The site to be covered on this TPM domain-containing protein from Mycobacterium mixes two kinds of chemistry. Its helices and loops present small or nonpolar residues among charges of both signs, so an antibody Fv has to bury the former while giving the latter water or a suitable partner. The structures and binding effects described here are presumably reasonable estimates, but all are computed and none is measured.

Target sequence: MLSPDERREVERALAALRDGRGIRLWVVYVKDFGGLKPFRWAEDTMRANGFGETDAILAVATEDRTFSFRVPGAAINGTGIDVETIRRDGIGPAVARREWPRAAIAAARGLNMTPG

Starting Fv: VH: QVQLQQSDAELVKPGASVKISCKASGYPVTKYYIHWVKQKPEQGLEWIGYILPKNGNTKYNEKFKGKATLTADKSSSTAYMQLNSLTSEDSAVYFCKMSYQAYWGQGTTLTVSS VL: DIVMTQSQKFMSTSLGNRVSVTCKASQNVYYFLAWFQQKPGQSPKTLIYSASKRASGVPDRFTGSGSGTDFTLTINNVQSEDLAEYFCQQAFSETLTFGGGTKLEIK

Predicted complex (target, then binder):
Amino acid sequence: MLSPDERREVERALAALRDGRGIRLWVVYVKDFGGLKPFRWAEDTMRANGFGETDAILAVATEDRTFSFRVPGAAINGTGIDVETIRRDGIGPAVARREWPRAAIAAARGLNMTPG
Amino acid sequence: QVQLQQSDAELVKPGASVKISCKASGYPVTKYYIHWVKQKPEQGLEWIGYILPKNGNTKYNEKFKGKATLTADKSSSTAYMQLNSLTSEDSAVYFCKMSYQAYWGQGTTLTVSS
Amino acid sequence: DIVMTQSQKFMSTSLGNRVSVTCKASQNVYYFLAWFQQKPGQSPKTLIYSASKRASGVPDRFTGSGSGTDFTLTINNVQSEDLAEYFCQQAFSETLTFGGGTKLEIK
């Protein structure tokens, strides 16, 4: 689980993303996805919680070391943000190493990057 | 295009204080962290701290606690760094930068001379 | 804090050559790594962000590579205007840290 310091760091990263991009990133840690594929679990969760056009989710199954990172196209349209880079080079490596707060920070930092 | 415009060079006496400004244009700077960096000719770049102008939240490098005070005026899109109790060790070029990787101010040279 | 190390403090080369500047992070910074160029008397200018992406207006002879803890800035076909100091910076932590710099001299 996250230490108090780790949780505060994640919360600051999520706040910066809301302020910079207007994106609300929901970060959820579970033991496993209950037999569902990661994308199905995340989509079901987004639907059940009424996610709007600027709401994204990072769902992490900590025992399986799998994740789903779902970002609505409307939230990043025209920004040049490469979500696959965030998955492959940020979130994936962190999840593989069981670095749970770093997975969330990588997601938020990646969404808040301004291509230069 | 974002630009960070810093105040002019300062020549001051030891013991004085100085306030350096960093004004952003072309982007709503109040939503992004403004970082301050010190550069001495032989010592490279040192991170001083940041401020989020939207709410005034700050974080400081322990080395600069008590030396630097960061403030912001969101109505003018300007961040400020005050340096107190100046000594010759504070003579340096000071930069502001946005937390995004692309934007640096032009630098403000501070000379503390007896 | 994440310590950024540039083991080569000085490098010397000739026009047209290829040079590589290295940077090592004390912790995983994933792809959140930038390279800056600072010419004498000027402020730093971003060359590379996100480890490998060129900033706007940067010539394609500058390339960045690496991820995790080991990063390289490569300058192909070195030009006289490349006389500068080159710094890396991690952007993963909220606390920014910088490499010590590598001065490139051109013979």

Numbering runs sequentially along each chain. Each mutant is built on and compared with the current lead, which at first is the starting Fv.

With heavy-chain Y100->F, the binder is predicted to bind about as well as before. In CDR-H3, the tyrosine packs on target M113 and T114, whereas the phenylalanine rests on R109 and makes a backbone-to-backbone hydrogen bond with T114. The hydroxyl seems dispensable, but removing it brings no advantage and the change is not kept.

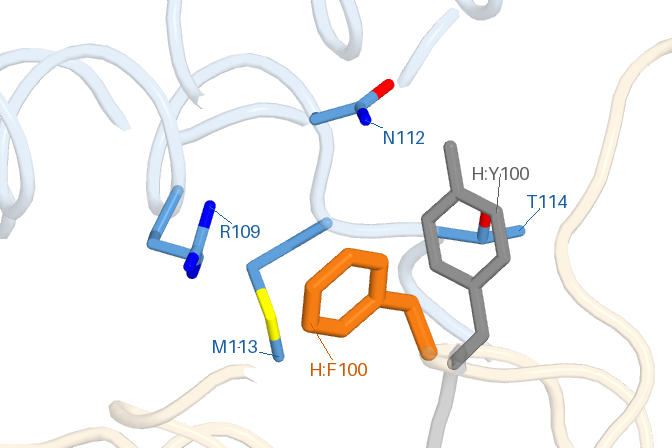
Heavy-chain Y100->F beside target R109, M113 and T114, with the old side chain gray, the new one orange and target residues blue. Only one of the repeated predictions is pictured each time, with dashes for its possible hydrogen bonds; a bond that most other predictions lack is treated as absent in the text.

If you make light-chain Y49->F, predicted binding stays put. This framework tyrosine lies against target P115 and G116 and hydrogen-bonds to the G116 backbone; phenylalanine retains only the packing on G116. Elsewhere, target D19 trades its salt bridge with heavy-chain K54 for a hydrogen bond with heavy-chain N55. The differences may be minor or may cancel, and the lead keeps Y49.

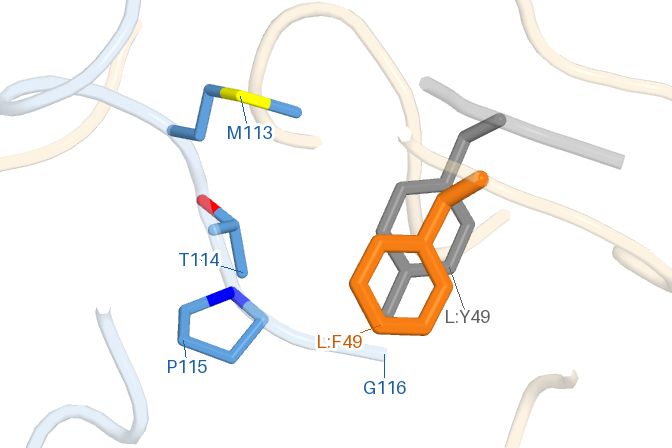
Light-chain Y49->F with target M113 through G116.

It would seem that light-chain S50->K + A55->S leaves predicted affinity far lower. The original CDR-L2 residues only graze the target, S50 at M113 and A55 at G116, yet the mutant cannot be placed reliably. A long, charged lysine may fit poorly beside methionine, although this pair does not separate the two changes.

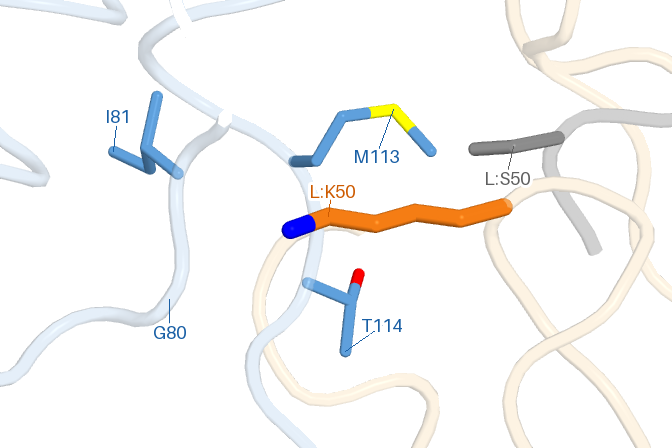
Light-chain S50->K near target G80, I81, M113 and T114.

Light-chain F92->L is a large loss for predicted binding. The CDR-L3 phenylalanine lies across target R102, I105 and A106, and its backbone hydrogen-bonds to R109. With leucine, no dependable binding geometry emerges. Hydrophobicity alone is apparently insufficient, perhaps because a flat ring covers this helix face better than a branched chain.

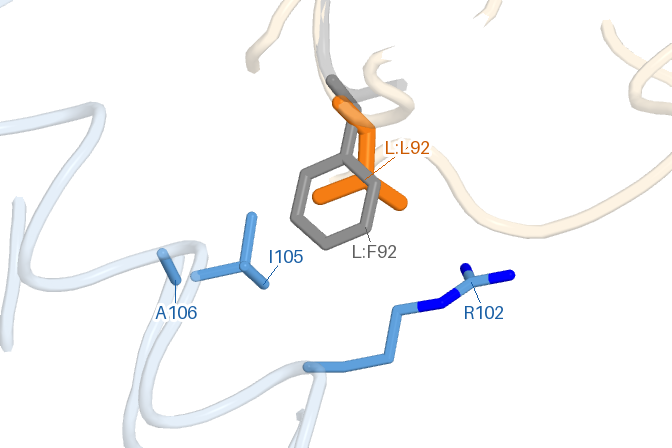
Light-chain F92->L against target R102, I105 and A106.

The light-chain F92->A variant is likely to bind much less avidly than the current lead. Its placement is also uncertain. Alanine could in principle keep the backbone hydrogen bond to target R109, so both substitutions point to the ring's packing as the thing that matters.

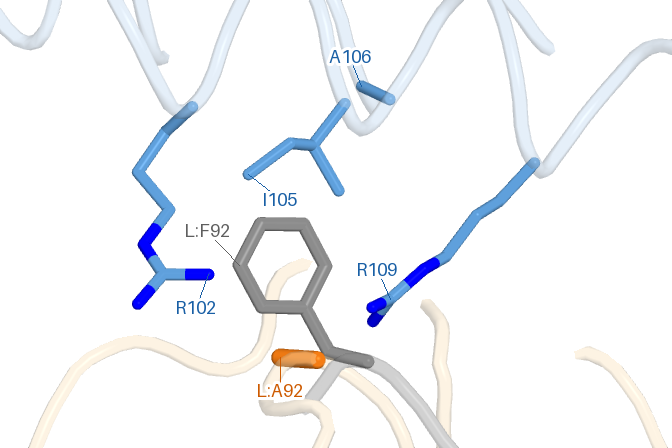
Light-chain F92->A with target R102, I105, A106 and R109.

As for light-chain S50->T, the binder ends up far worse in the prediction. Serine just brushes target M113, and one extra methyl group leaves the complex without a trustworthy model. So faint a contact does not explain the drop. Tight space around position 50 would fit both this mutant and the lysine-containing one.

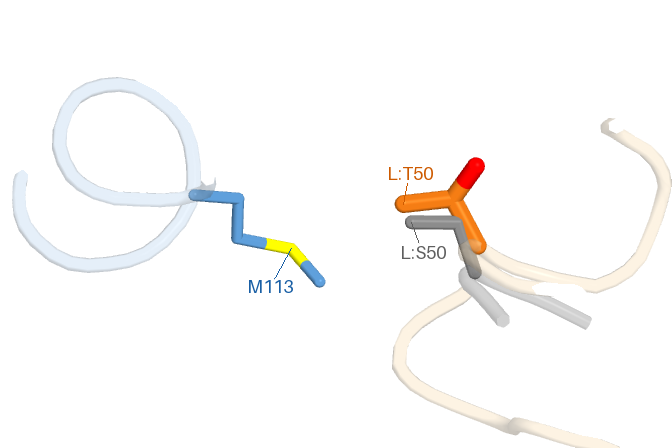
Light-chain S50->T next to target M113.

Make light-chain Y30->E and computed binding falls sharply. The CDR-L1 tyrosine packs on target G90, P93, A94 and R102 and hydrogen-bonds to E99. The mutant finds no convincing orientation. Glutamate probably fails to cover the nonpolar patch, and it would bring a negative charge toward E99.

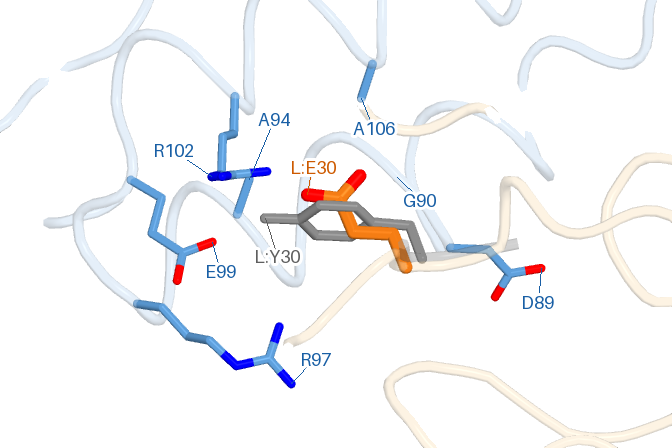
Light-chain Y30->E laid onto the earlier design's pose, with target residues including G90, A94, E99 and R102.

Light-chain A91->W appears to leave predicted affinity higher. The CDR-L3 alanine hardly reaches target R109, while tryptophan packs on M113. The binder shifts: heavy-chain Y33 gains packing and a hydrogen bond at target N112, light-chain F32 lets go of M113, and heavy-chain K54 loses its salt bridge to target D19. A broad indole against the flexible, nonpolar methionine plausibly outweighs these losses. This mutant becomes the current lead.

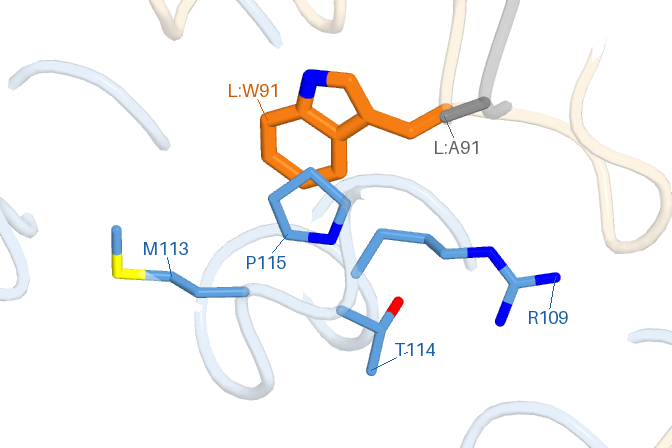
Light-chain A91->W with target R109, M113, T114 and P115.

Heavy-chain P53->I is a predicted gain for binding. Neither residue at this CDR-H2 position makes steady contact with the target, so the contacts offer no explanation. Replacing proline may alter how the loop presents its neighboring residues. I53 joins W91 in the lead.

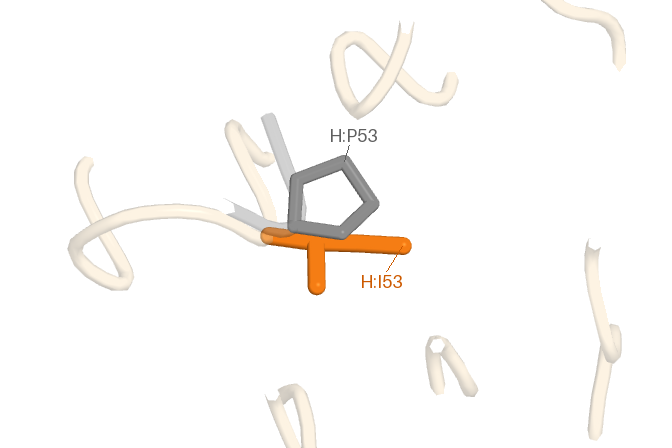
Heavy-chain P53->I, with no target residue close enough to be drawn.

The light-chain F32->Y + K53->Y variant is expected to bind far less avidly than the current lead. F32 in CDR-L1 sits on target A106, R109 and G110, while K53 in CDR-L2 forms a salt bridge with D82 and a hydrogen bond with T85. The mutant's position on the target is unresolved. Crowding a hydroxyl against the helix or removing the charge partner of D82 could each be responsible, and the lead takes neither change.

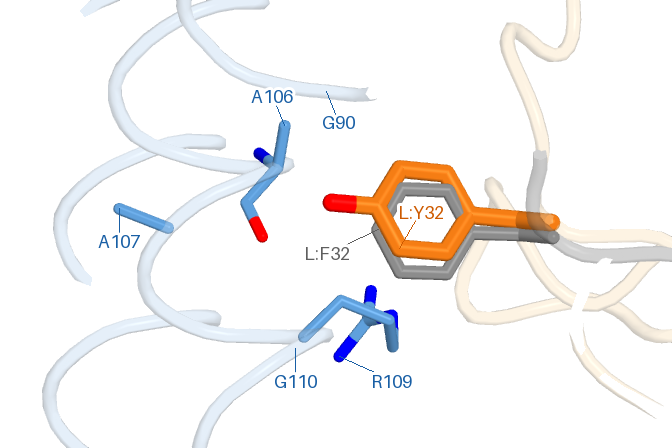
Light-chain F32->Y laid onto the earlier design's pose, with target residues including A106, R109 and G110.

With heavy-chain L52->R + light-chain N28->S, modelled binding ends up much worse. In CDR-H2, arginine replaces leucine's packing on target D19 with a salt bridge. In CDR-L1, serine loses asparagine's glancing contact with target R97 and E99. The binder moves, adding packing of heavy-chain Y33 on target A16 and heavy-chain Q101 on target T114, but breaking the salt bridge from light-chain K53 to target D82. A new ion pair need not help when the rest of the interface rearranges, though neither change can be singled out.

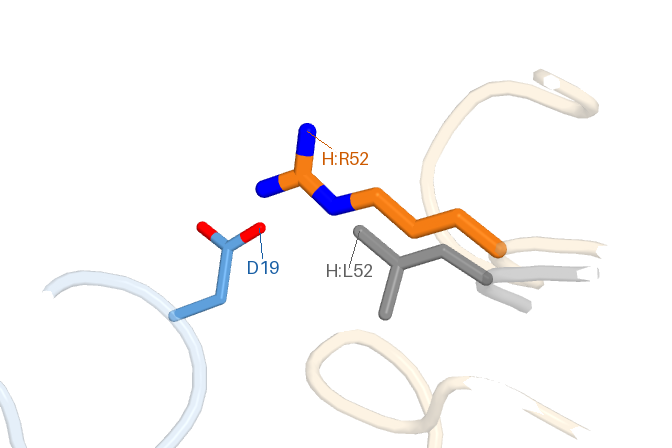
Heavy-chain L52->R at target D19, with the old binder laid onto the new pose.

If you make light-chain E94->N, predicted binding goes down steeply. The CDR-L3 glutamate forms a salt bridge with target R12, and with asparagine there is no well-defined complex. A shorter, neutral amide cannot balance the arginine's charge, which suggests that this ion pair helps position the binder.

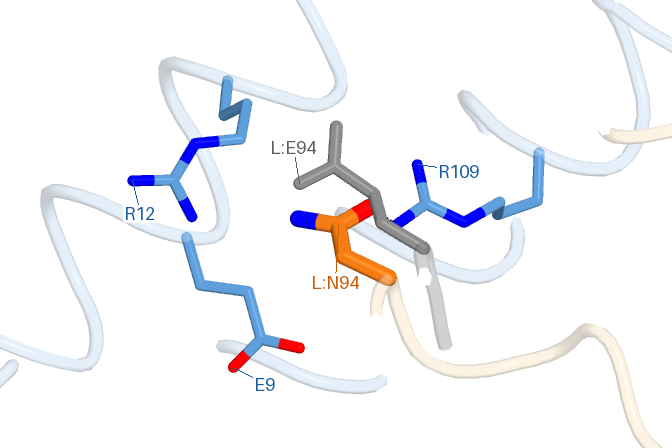
Light-chain E94->N with target E9, R12 and R109.

Light-chain Y30->W would seem to leave affinity far lower in the model. No reliable arrangement replaces the tyrosine's contacts with target G90, P93, A94, E99 and R102. Tryptophan is aromatic, but it is bulkier and places its hydrogen-bond donor differently. Taken with the glutamate mutant, this suggests that the site needs both tyrosine's shape and its hydroxyl.

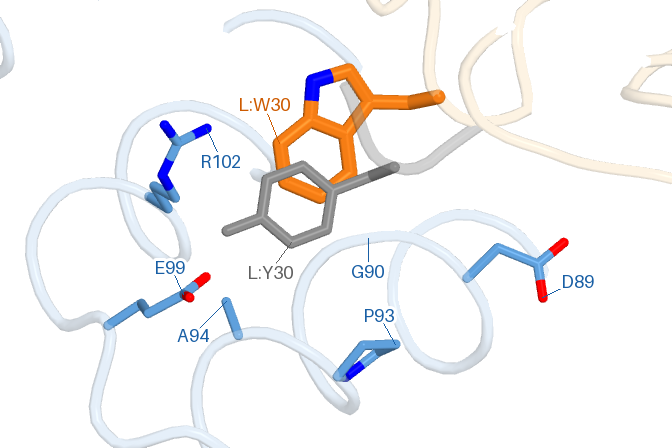
Light-chain Y30->W among target residues including G90, P93, A94, E99 and R102.

Heavy-chain L52->M + light-chain N28->L is a heavy predicted loss for binding. Methionine gives up leucine's packing on target D19 and only skims G20. The new light-chain leucine lightly touches target R97, E99 and R102, a charged setting ill-suited to it. Either change might be at fault, and the lead retains heavy-chain L52 and light-chain N28.

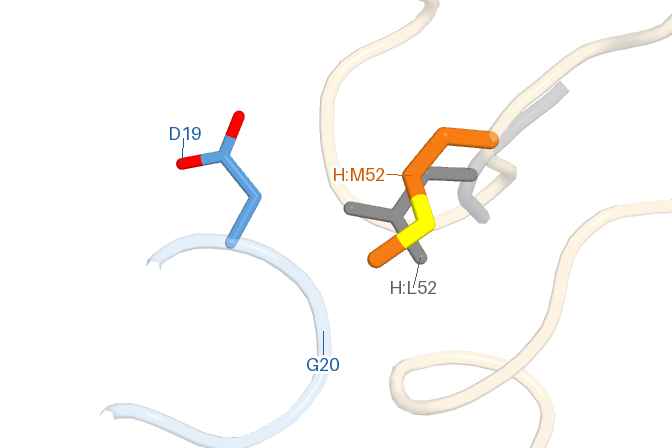
Heavy-chain L52->M near target D19 and G20.

The heavy-chain N57->S variant is likely to bind about as well as the current lead. Both side chains hydrogen-bond from CDR-H2 to target D19, and heavy-chain Y100 picks up packing on target P115. Either small polar residue seems able to serve the aspartate, and N57 stays.

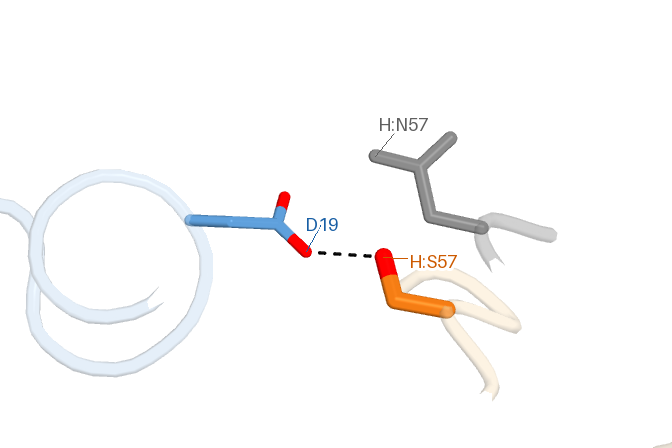
Heavy-chain N57->S beside target D19.

As for heavy-chain S99->G + Q101->F, the binder is predicted to bind better. The original CDR-H3 residues make only marginal contacts, S99 with target M113 and T114, and Q101 with P115 and G116. Glycine has no steady contact, but phenylalanine packs on M113 and T114. Light-chain Y30 also gains a hydrogen bond to target R102. The ring may bury more nonpolar surface while glycine gives the loop room, but their separate contributions are unknown. Both are carried forward.

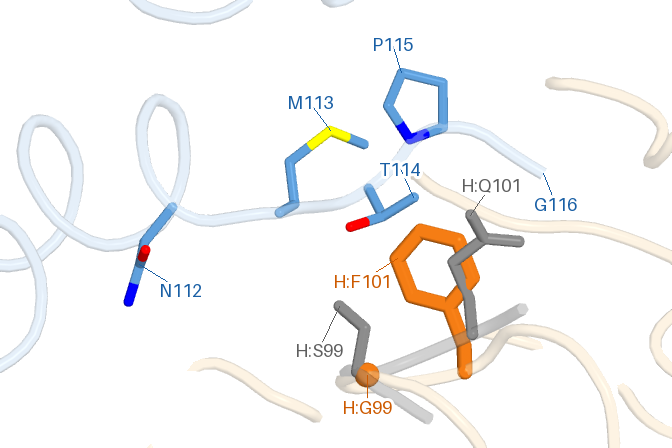
Heavy-chain S99->G + Q101->F with target N112 through G116.

The best design overall combines light-chain A91->W with heavy-chain P53->I + S99->G + Q101->F. It is predicted to bind far better than the starting Fv, and its interface is modelled with confidence.

Final Fv: VH: QVQLQQSDAELVKPGASVKISCKASGYPVTKYYIHWVKQKPEQGLEWIGYILIKNGNTKYNEKFKGKATLTADKSSSTAYMQLNSLTSEDSAVYFCKMGYFAYWGQGTTLTVSS VL: DIVMTQSQKFMSTSLGNRVSVTCKASQNVYYFLAWFQQKPGQSPKTLIYSASKRASGVPDRFTGSGSGTDFTLTINNVQSEDLAEYFCQQWFSETLTFGGGTKLEIK

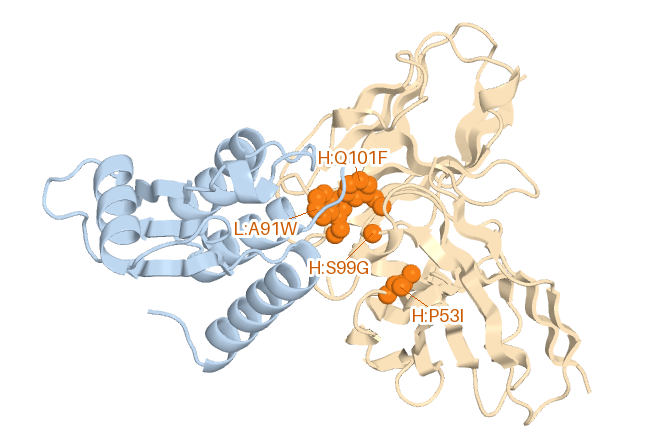
The final complex, with the target pale blue, the binder pale orange and side chains that differ from the start shown as orange spheres.

The predictions favor aromatic cover of the target's helices and terminal loop. Light-chain Y30 suits the target P93/A94 patch and hydrogen-bonds to E99 and R102, while light-chain F92 suits target R102, I105 and A106. Light-chain Y31 and F32 extend this cover over target T85 to G90 and A106 to G110, respectively. Around target M113, the favored design adds rings where contact was faint: light-chain W91 and, paired with G99, heavy-chain F101. Heavy-chain I53 is also favored, for no evident interface reason.

Among the charges, the predictions favor an acid at light-chain 94 for target R12 and accept asparagine or serine at heavy-chain 57 for target D19. Light-chain K53, the partner of target D82, is best retained, though it is changed only as part of a pair, as are heavy-chain L52 and light-chain N28. The models argue against enlarging light-chain S50, neutralizing light-chain E94, or replacing light-chain Y30 or F92, even with residues that look similar.